A helical surface that mixes nonpolar side chains with charged and polar groups sets a binder two tasks: covering the oily patches and compensating any polar group that it strips of water. Here that surface belongs to a transcriptional regulator from Sphingomonadaceae, possibly a single domain of it, and the binder is a nanobody with three binding loops, CDR1 to CDR3. All structures and outcomes are computed, with each effect judged from a predicted interface rather than measured.

Target sequence: MAQDDQAPIAAHALQLALKAAGDNQSELARVCGCSQGAVWQMLNKPQPRLSHLYVLKVEQAYGIPRHLLRPDIYPRPIEAVQTDQVQAA

Starting nanobody: EVQLVESGGGLVQPGGSLRLSCVGSGRISSIFLMGWYRQAPGQEPEFLARILSGGITNYADSVKGRFTISRDLAKSTVYLQMDYLKPEDTAVYYCNADSFLNPPEAWGQGTQVTVSS

Each variant is made from, and compared with, the baseline, meaning the best design so far. Mutations are always in the binder, and target residues are identified as such.

## Variant 1: R27K, R50D

R27 in CDR1 grazes target T83 and D84. R50 in CDR2 lies against target K19, hydrogen-bonds to its backbone and forms a salt bridge with target D23. According to the prediction, R27K with R50D makes the binder far worse at holding the target. No reliable binding geometry emerges. An acid facing target D23 is the likelier cause, although neither mutation is tested alone.

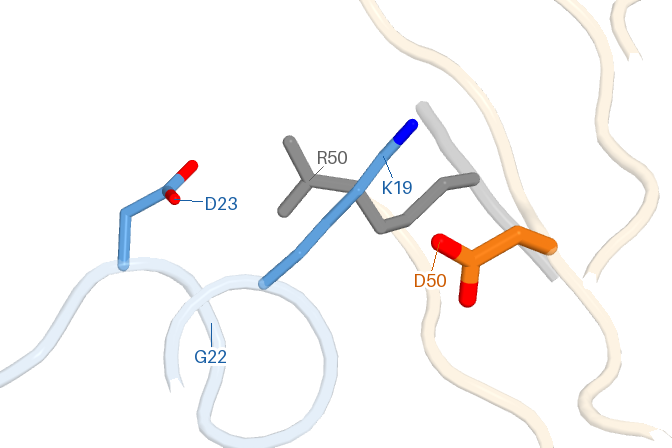
R50D near target K19, G22 and D23, with the old side chain in gray, the new one in orange and target residues in blue. The close-ups each come from a single predicted structure, whose polar contacts are dashed; the text follows the consensus of the predictions, so the two can differ.

## Variant 2: D98Q, S99N

In CDR3, D98 hydrogen-bonds to target H12, touches target L16 and forms a salt bridge with target K19, while S99 brushes the first two. The variant's predicted affinity decreases. Q98 keeps only the leucine contact, N99 makes a backbone hydrogen bond to target H12, and binder E105 also loses its salt bridge to target K19. Losing both ion pairs may be costly in this setting.

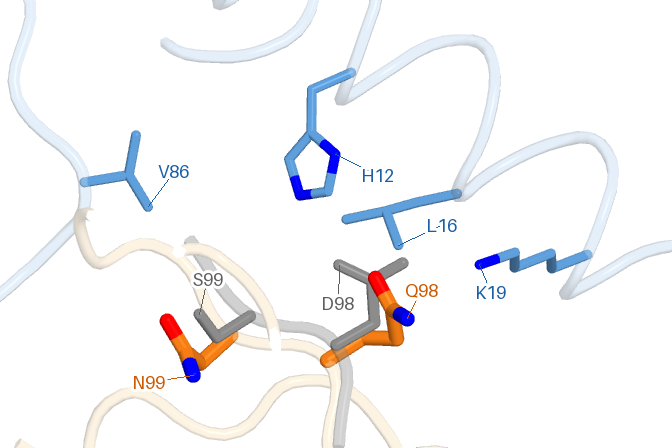
D98Q and S99N with target H12, L16, K19 and V86.

## Variant 3: S30A, D98R

S30 in CDR1 hydrogen-bonds to target D84, and D98 pairs with target K19. In the model, this variant performs far worse than the baseline. It cannot be placed with confidence. Repulsion between R98 and the target lysine is plausible, though the missing serine hydroxyl may contribute.

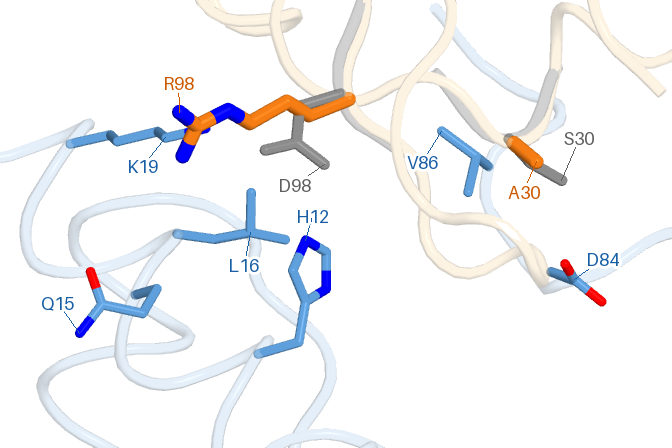
D98R and S30A, laid onto the earlier design's pose, with target H12, L16, K19 and D84.

## Variant 4: D98V

Valine replaces the aspartate that contacts target H12, L16 and K19. D98V is predicted to weaken the binder's hold greatly. No dependable pose remains, suggesting that the starting interface relies on the polar bonds of this carboxylate.

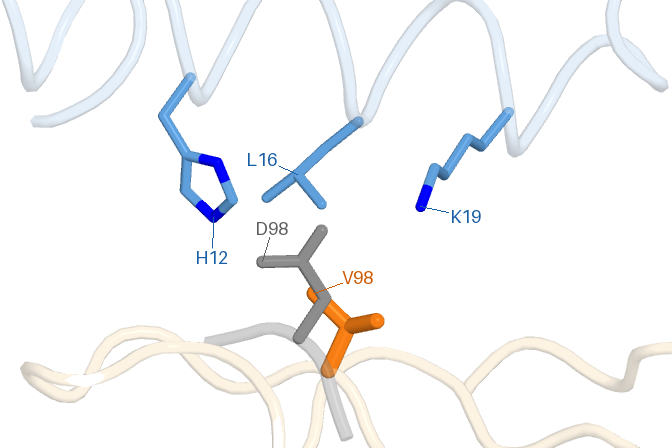
D98V beside target H12, L16 and K19.

## Variant 5: S53R, N102T

Neither S53 in CDR2 nor N102 in CDR3 touches the target consistently. Computed affinity increases, and both mutations enter the baseline. The new residues also lack steady contacts, and binder I56 loses touch with target Y62, so the contacts do not explain the gain.

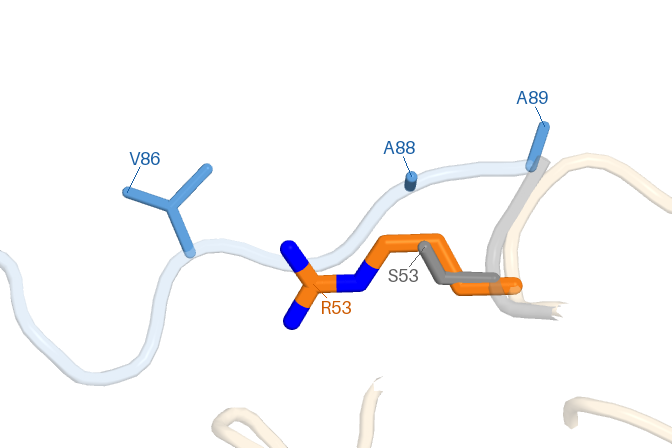
S53R with target V86, A88 and A89.

## Variant 6: S99L

S99 in CDR3 only skims target H12 and L16. The S99L variant is predicted to perform far worse than the baseline. L99 makes a backbone hydrogen bond to target H12, but binder D98 loses its bond to that histidine and binder F32 parts from target A20. The loop may be rearranging, though these losses need not be the cause.

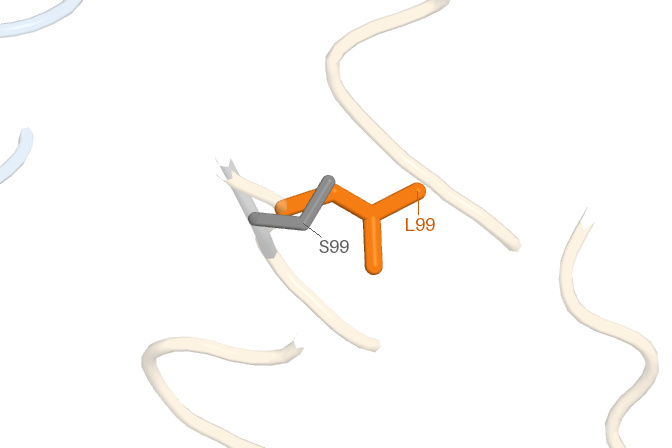
S99L, with no target residue near enough to draw.

## Variant 7: F32L, D98M

F32 in CDR1 rests among target L16, A20, Y62 and I64, while D98 engages target H12, L16 and K19. According to the prediction, the pair leaves the binder much less able to hold the target. The complex has no well-defined arrangement. Reduced nonpolar coverage and the missing charge could both contribute.

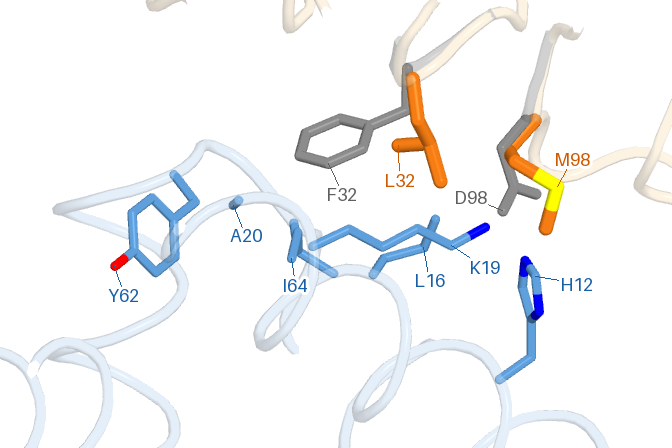
F32L and D98M, laid onto the earlier design's pose, with target H12, L16, K19, A20, Y62 and I64.

## Variant 8: D98T

Threonine puts a neutral hydroxyl in place of the carboxylate bonded to target H12 and K19. Predicted affinity falls sharply. T98 retains only the contact with target L16, the binder shifts, and its N58 gains a hydrogen bond to the backbone of target G22. A hydroxyl apparently cannot stand in for the acid in this baseline.

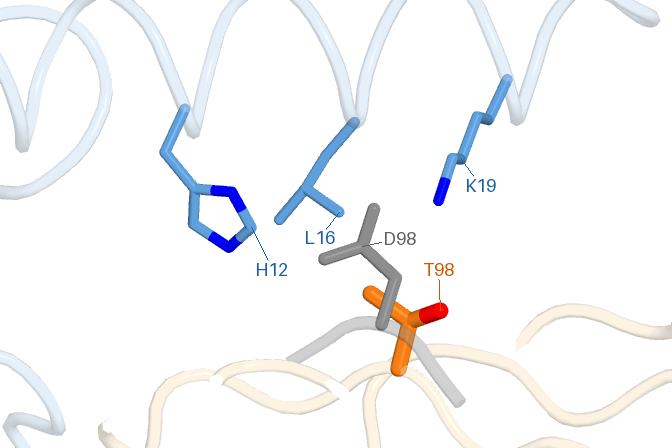
D98T beside target H12, L16 and K19.

## Variant 9: S29N

S29 in CDR1 has no lasting contact with the target. The S29N variant is modelled as performing on par with the baseline and is not kept. N29 meets target D84 and V86, binder R53 hydrogen-bonds to the backbone of target Q87, and binder R53 and R71 reach target A89. This C-terminal stretch may be too flexible for added contacts to help.

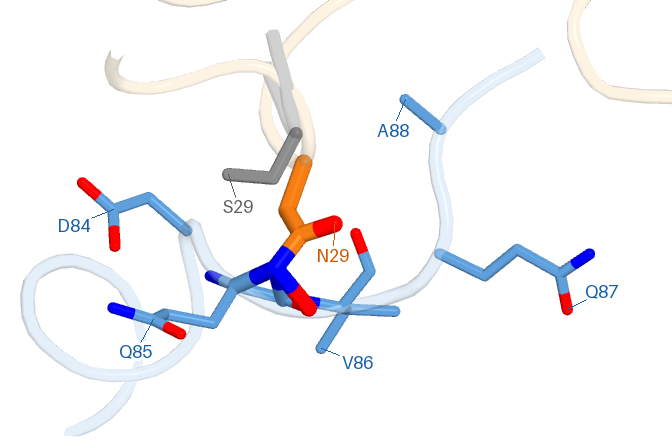
S29N alongside target D84 through A88.

## Variant 10: S99F

An aromatic ring replaces the serine that lightly touches target H12 and L16. S99F is predicted to improve the binder's hold, and it joins the baseline. F99 makes a backbone hydrogen bond to target H12, and a shifted pose returns binder I56 to target Y62. Binder F32 leaves target A20, binder F100 leaves target L16, and binder D98 loses its bond to target H12. The new pose may suit the site better, but leucine produces several of the same changes, so the contacts do not fully explain the opposite outcomes.

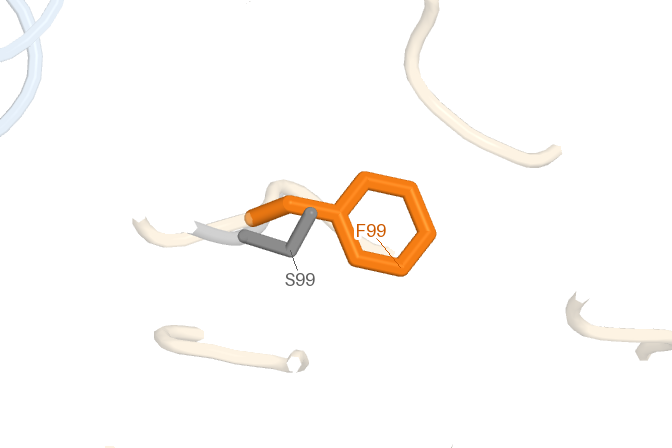
S99F, with no target residue close enough to show.

## Variant 11: F99A, F100Y

In CDR3, F99 bonds through its backbone to target H12, and F100 lies against target P65 and L68. Predicted affinity is roughly maintained, and the baseline stands. Both new residues preserve those contacts, binder D98 regains its bond to target H12, and binder L101 reaches target I9. The ring at 99 seems dispensable here, unless the two mutations offset each other.

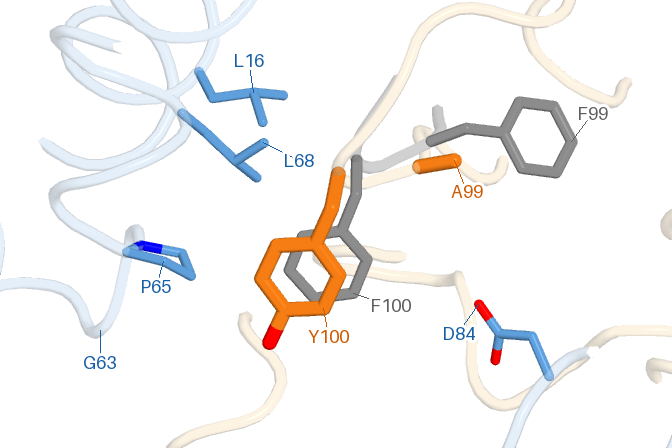
F100Y and F99A with target L16, G63, P65 and L68.

## Variant 12: M34R

M34 in CDR1 makes no regular contact with the target. The M34R variant performs far worse than the baseline in the prediction. No credible pose is found. This position usually points into a nanobody's core, where a buried charge could disturb the support for the loops.

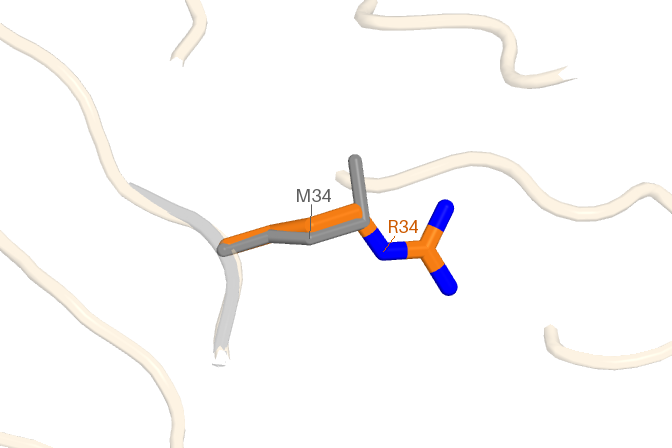
M34R, laid onto the earlier design's pose, with no target residue in drawing range.

## Variant 13: L52F, L101F

L52 in CDR2 sits against target A20 and Y62, and L101 in CDR3 makes a backbone hydrogen bond to target H12. Together the mutations are predicted to make the binder far worse at holding the target. The pose moves, with F52 touching target K19 and A20, and F101 touching target L68 without the hydrogen bond. The larger rings may push the binder out of register.

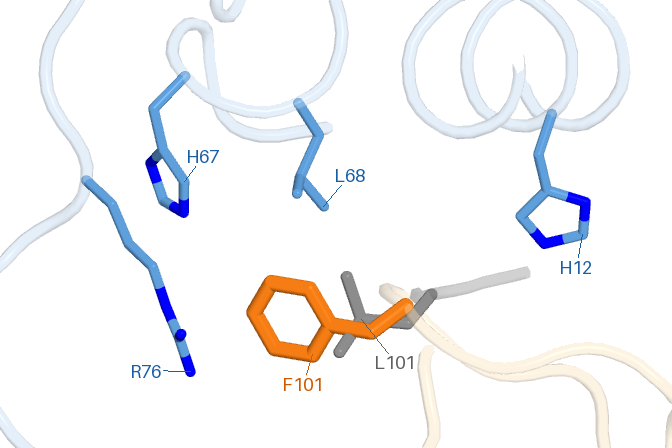
L101F with target H12, H67, L68 and R76.

## Variant 14: F100H, P103L

In CDR3, F100 covers target P65 and L68, while P103 grazes target H12. Computed affinity drops steeply. H100 keeps both partners, and L103 has no steady contact. Histidine may be too polar for this patch, or losing proline may loosen the loop.

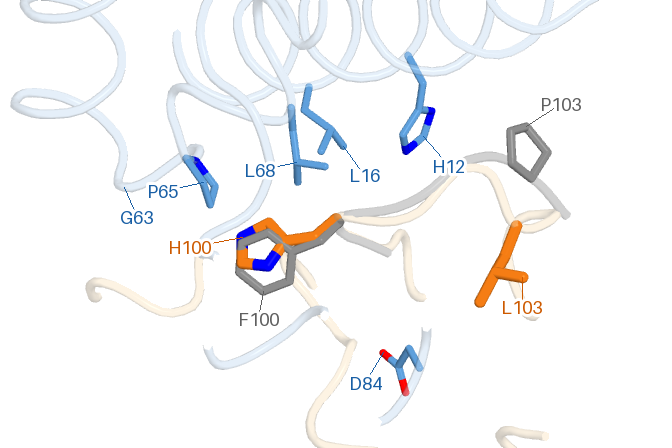
F100H and P103L with target H12, L16, P65 and L68.

## Variant 15: G54V, D98V

G54 in CDR2 has no stable contact, and D98 now touches target L16 and pairs with target K19. The variant is predicted to outperform the baseline, and both mutations are carried forward. V54 meets target Y62, binder N58 gains a hydrogen bond to the backbone of target G22, and V98 just brushes target L16. Target K19 also loses its salt bridge to binder E105 and lies near the like charge of binder R50.

D98V alone is very damaging in the starting design. The new CDR2 contacts may outweigh that cost, or the aspartate may matter less once its bond to target H12 is gone.

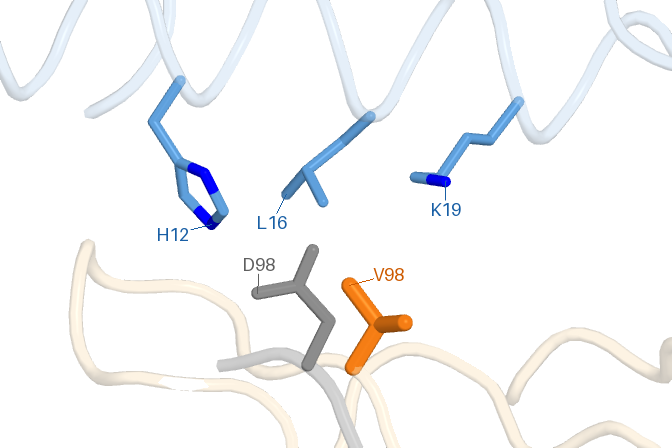
D98V with target H12, L16 and K19.

## Variant 16: F32W, R50Y

F32 nestles against target L16, Y62 and I64, and R50 engages target K19 and D23. According to the prediction, F32W with R50Y greatly weakens the binder's hold. The model settles on no trustworthy pose. Tryptophan may crowd the nonpolar patch, and tyrosine cannot replace the salt bridge, but the effects are not separated.

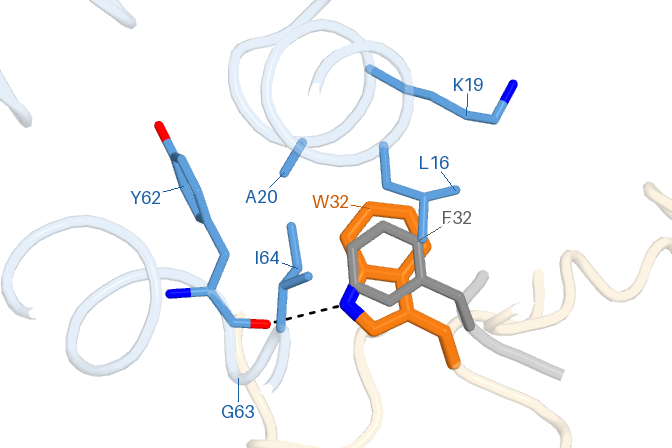
F32W among target L16, K19, A20, Y62 and I64.

## Variant 17: L33Y, I56M

L33 in CDR1 leans on target K19, and I56 in CDR2 on target Y62. Modelled affinity decreases. Both new residues keep those partners, but binder L101 and T102 lose their contacts with target H12 as L101 reaches target I9. The cost may therefore arise indirectly, in CDR3.

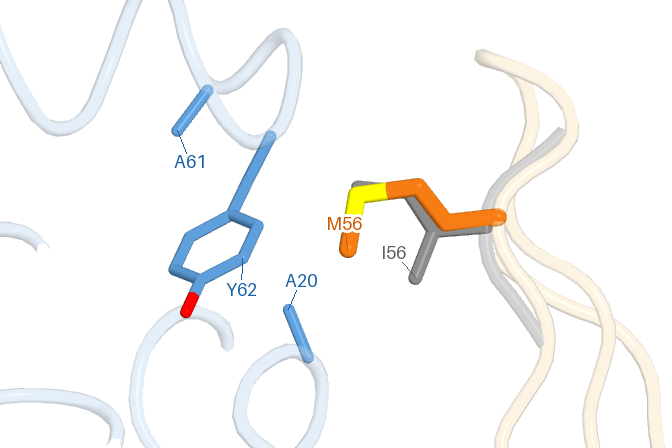
I56M near target A20, A61 and Y62.

## Variant 18: F32M, F100Y

F32 contacts target L16, Y62 and I64, and F100 contacts target P65 and L68. This variant is expected to perform worse than the baseline. In a shifted pose, Y100 keeps its partners but M32 misses target Y62. Binder L101 gains target I9, while it and T102 release target H12. Since F100Y is tolerated alongside F99A, the lost ring at 32 is the likelier cause, though this is unproven.

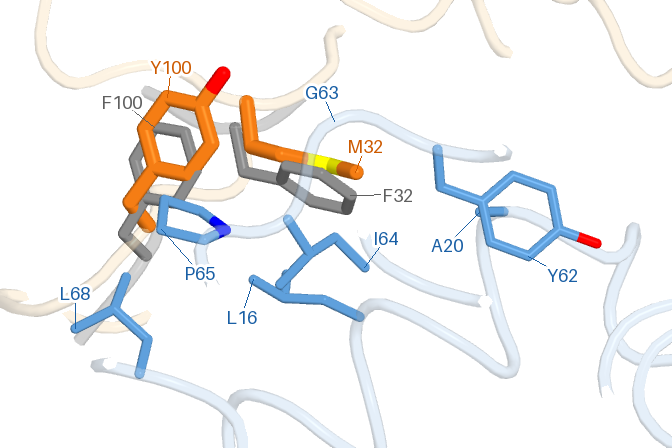
F100Y and F32M with target L16, Y62, I64, P65 and L68.

## Variant 19: F32L, L52R

F32 and L52 both touch target Y62 and between them cover target L16, A20 and I64. The two mutations are predicted to make the binder far worse at holding the target. No convincing complex results. Shrinking one side chain and charging the other probably disrupts their shared hydrophobic cluster.

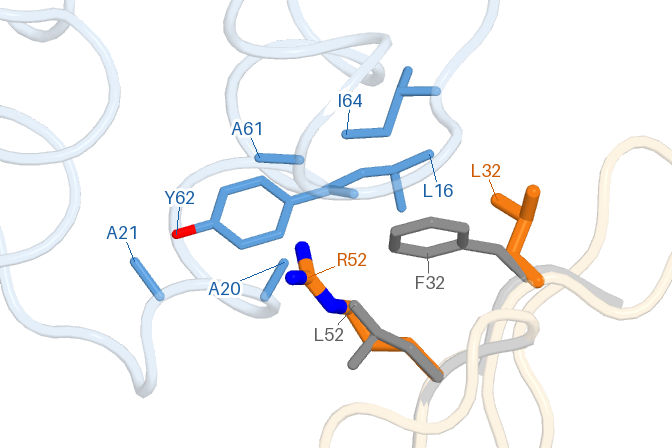
F32L and L52R, laid onto the earlier design's pose, with target L16, A20, Y62 and I64.

## The resulting design

The best design overall is variant 15, which carries S53R, G54V, D98V, S99F and N102T. It is predicted to bind far better than the starting nanobody, and its interface is modelled with confidence.

Final sequence: EVQLVESGGGLVQPGGSLRLSCVGSGRISSIFLMGWYRQAPGQEPEFLARILRVGITNYADSVKGRFTISRDLAKSTVYLQMDYLKPEDTAVYYCNAVFFLTPPEAWGQGTQVTVSS

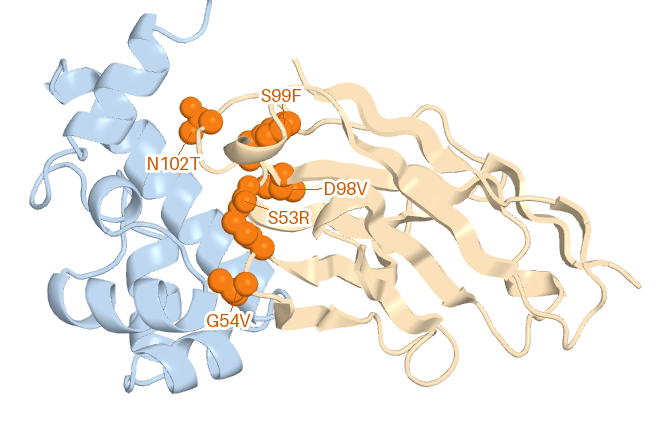
The whole final complex, with the target in pale blue, the binder in pale orange and side chains that differ from the start as orange spheres.

The predictions favor a well-fitted hydrophobic center bordered by polar bonds. Phenylalanine at binder position 32 covers target L16, Y62 and I64, while the aliphatic binder residues L52, V54 and I56 gather around target Y62. Binder position 100 suits phenylalanine, or possibly tyrosine, against target P65 and L68. At one edge, binder R50 supplies a positive charge for target D23 and bonds to the backbone of target K19, binder L33 flanks that lysine, and binder N58 bonds to the backbone of target A20 and G22. At the other, target H12 is held by backbone hydrogen bonds from binder F99 and L101 and by contact with binder T102.

Preferences at binder positions 98 and 99 depend on context. Aspartate at 98 is favored in the earlier baselines, and valine succeeds only in a design that also carries G54V and S99F. At 99, phenylalanine helps whereas leucine hurts.

The predictions argue against arginine at binder position 34 and give no reward for extra contacts between N29 and the target's tail. Less certainly, because the evidence comes from paired mutations, they disfavor replacing binder F32 or R50, placing a bulky or charged residue at 52, and putting histidine at 100.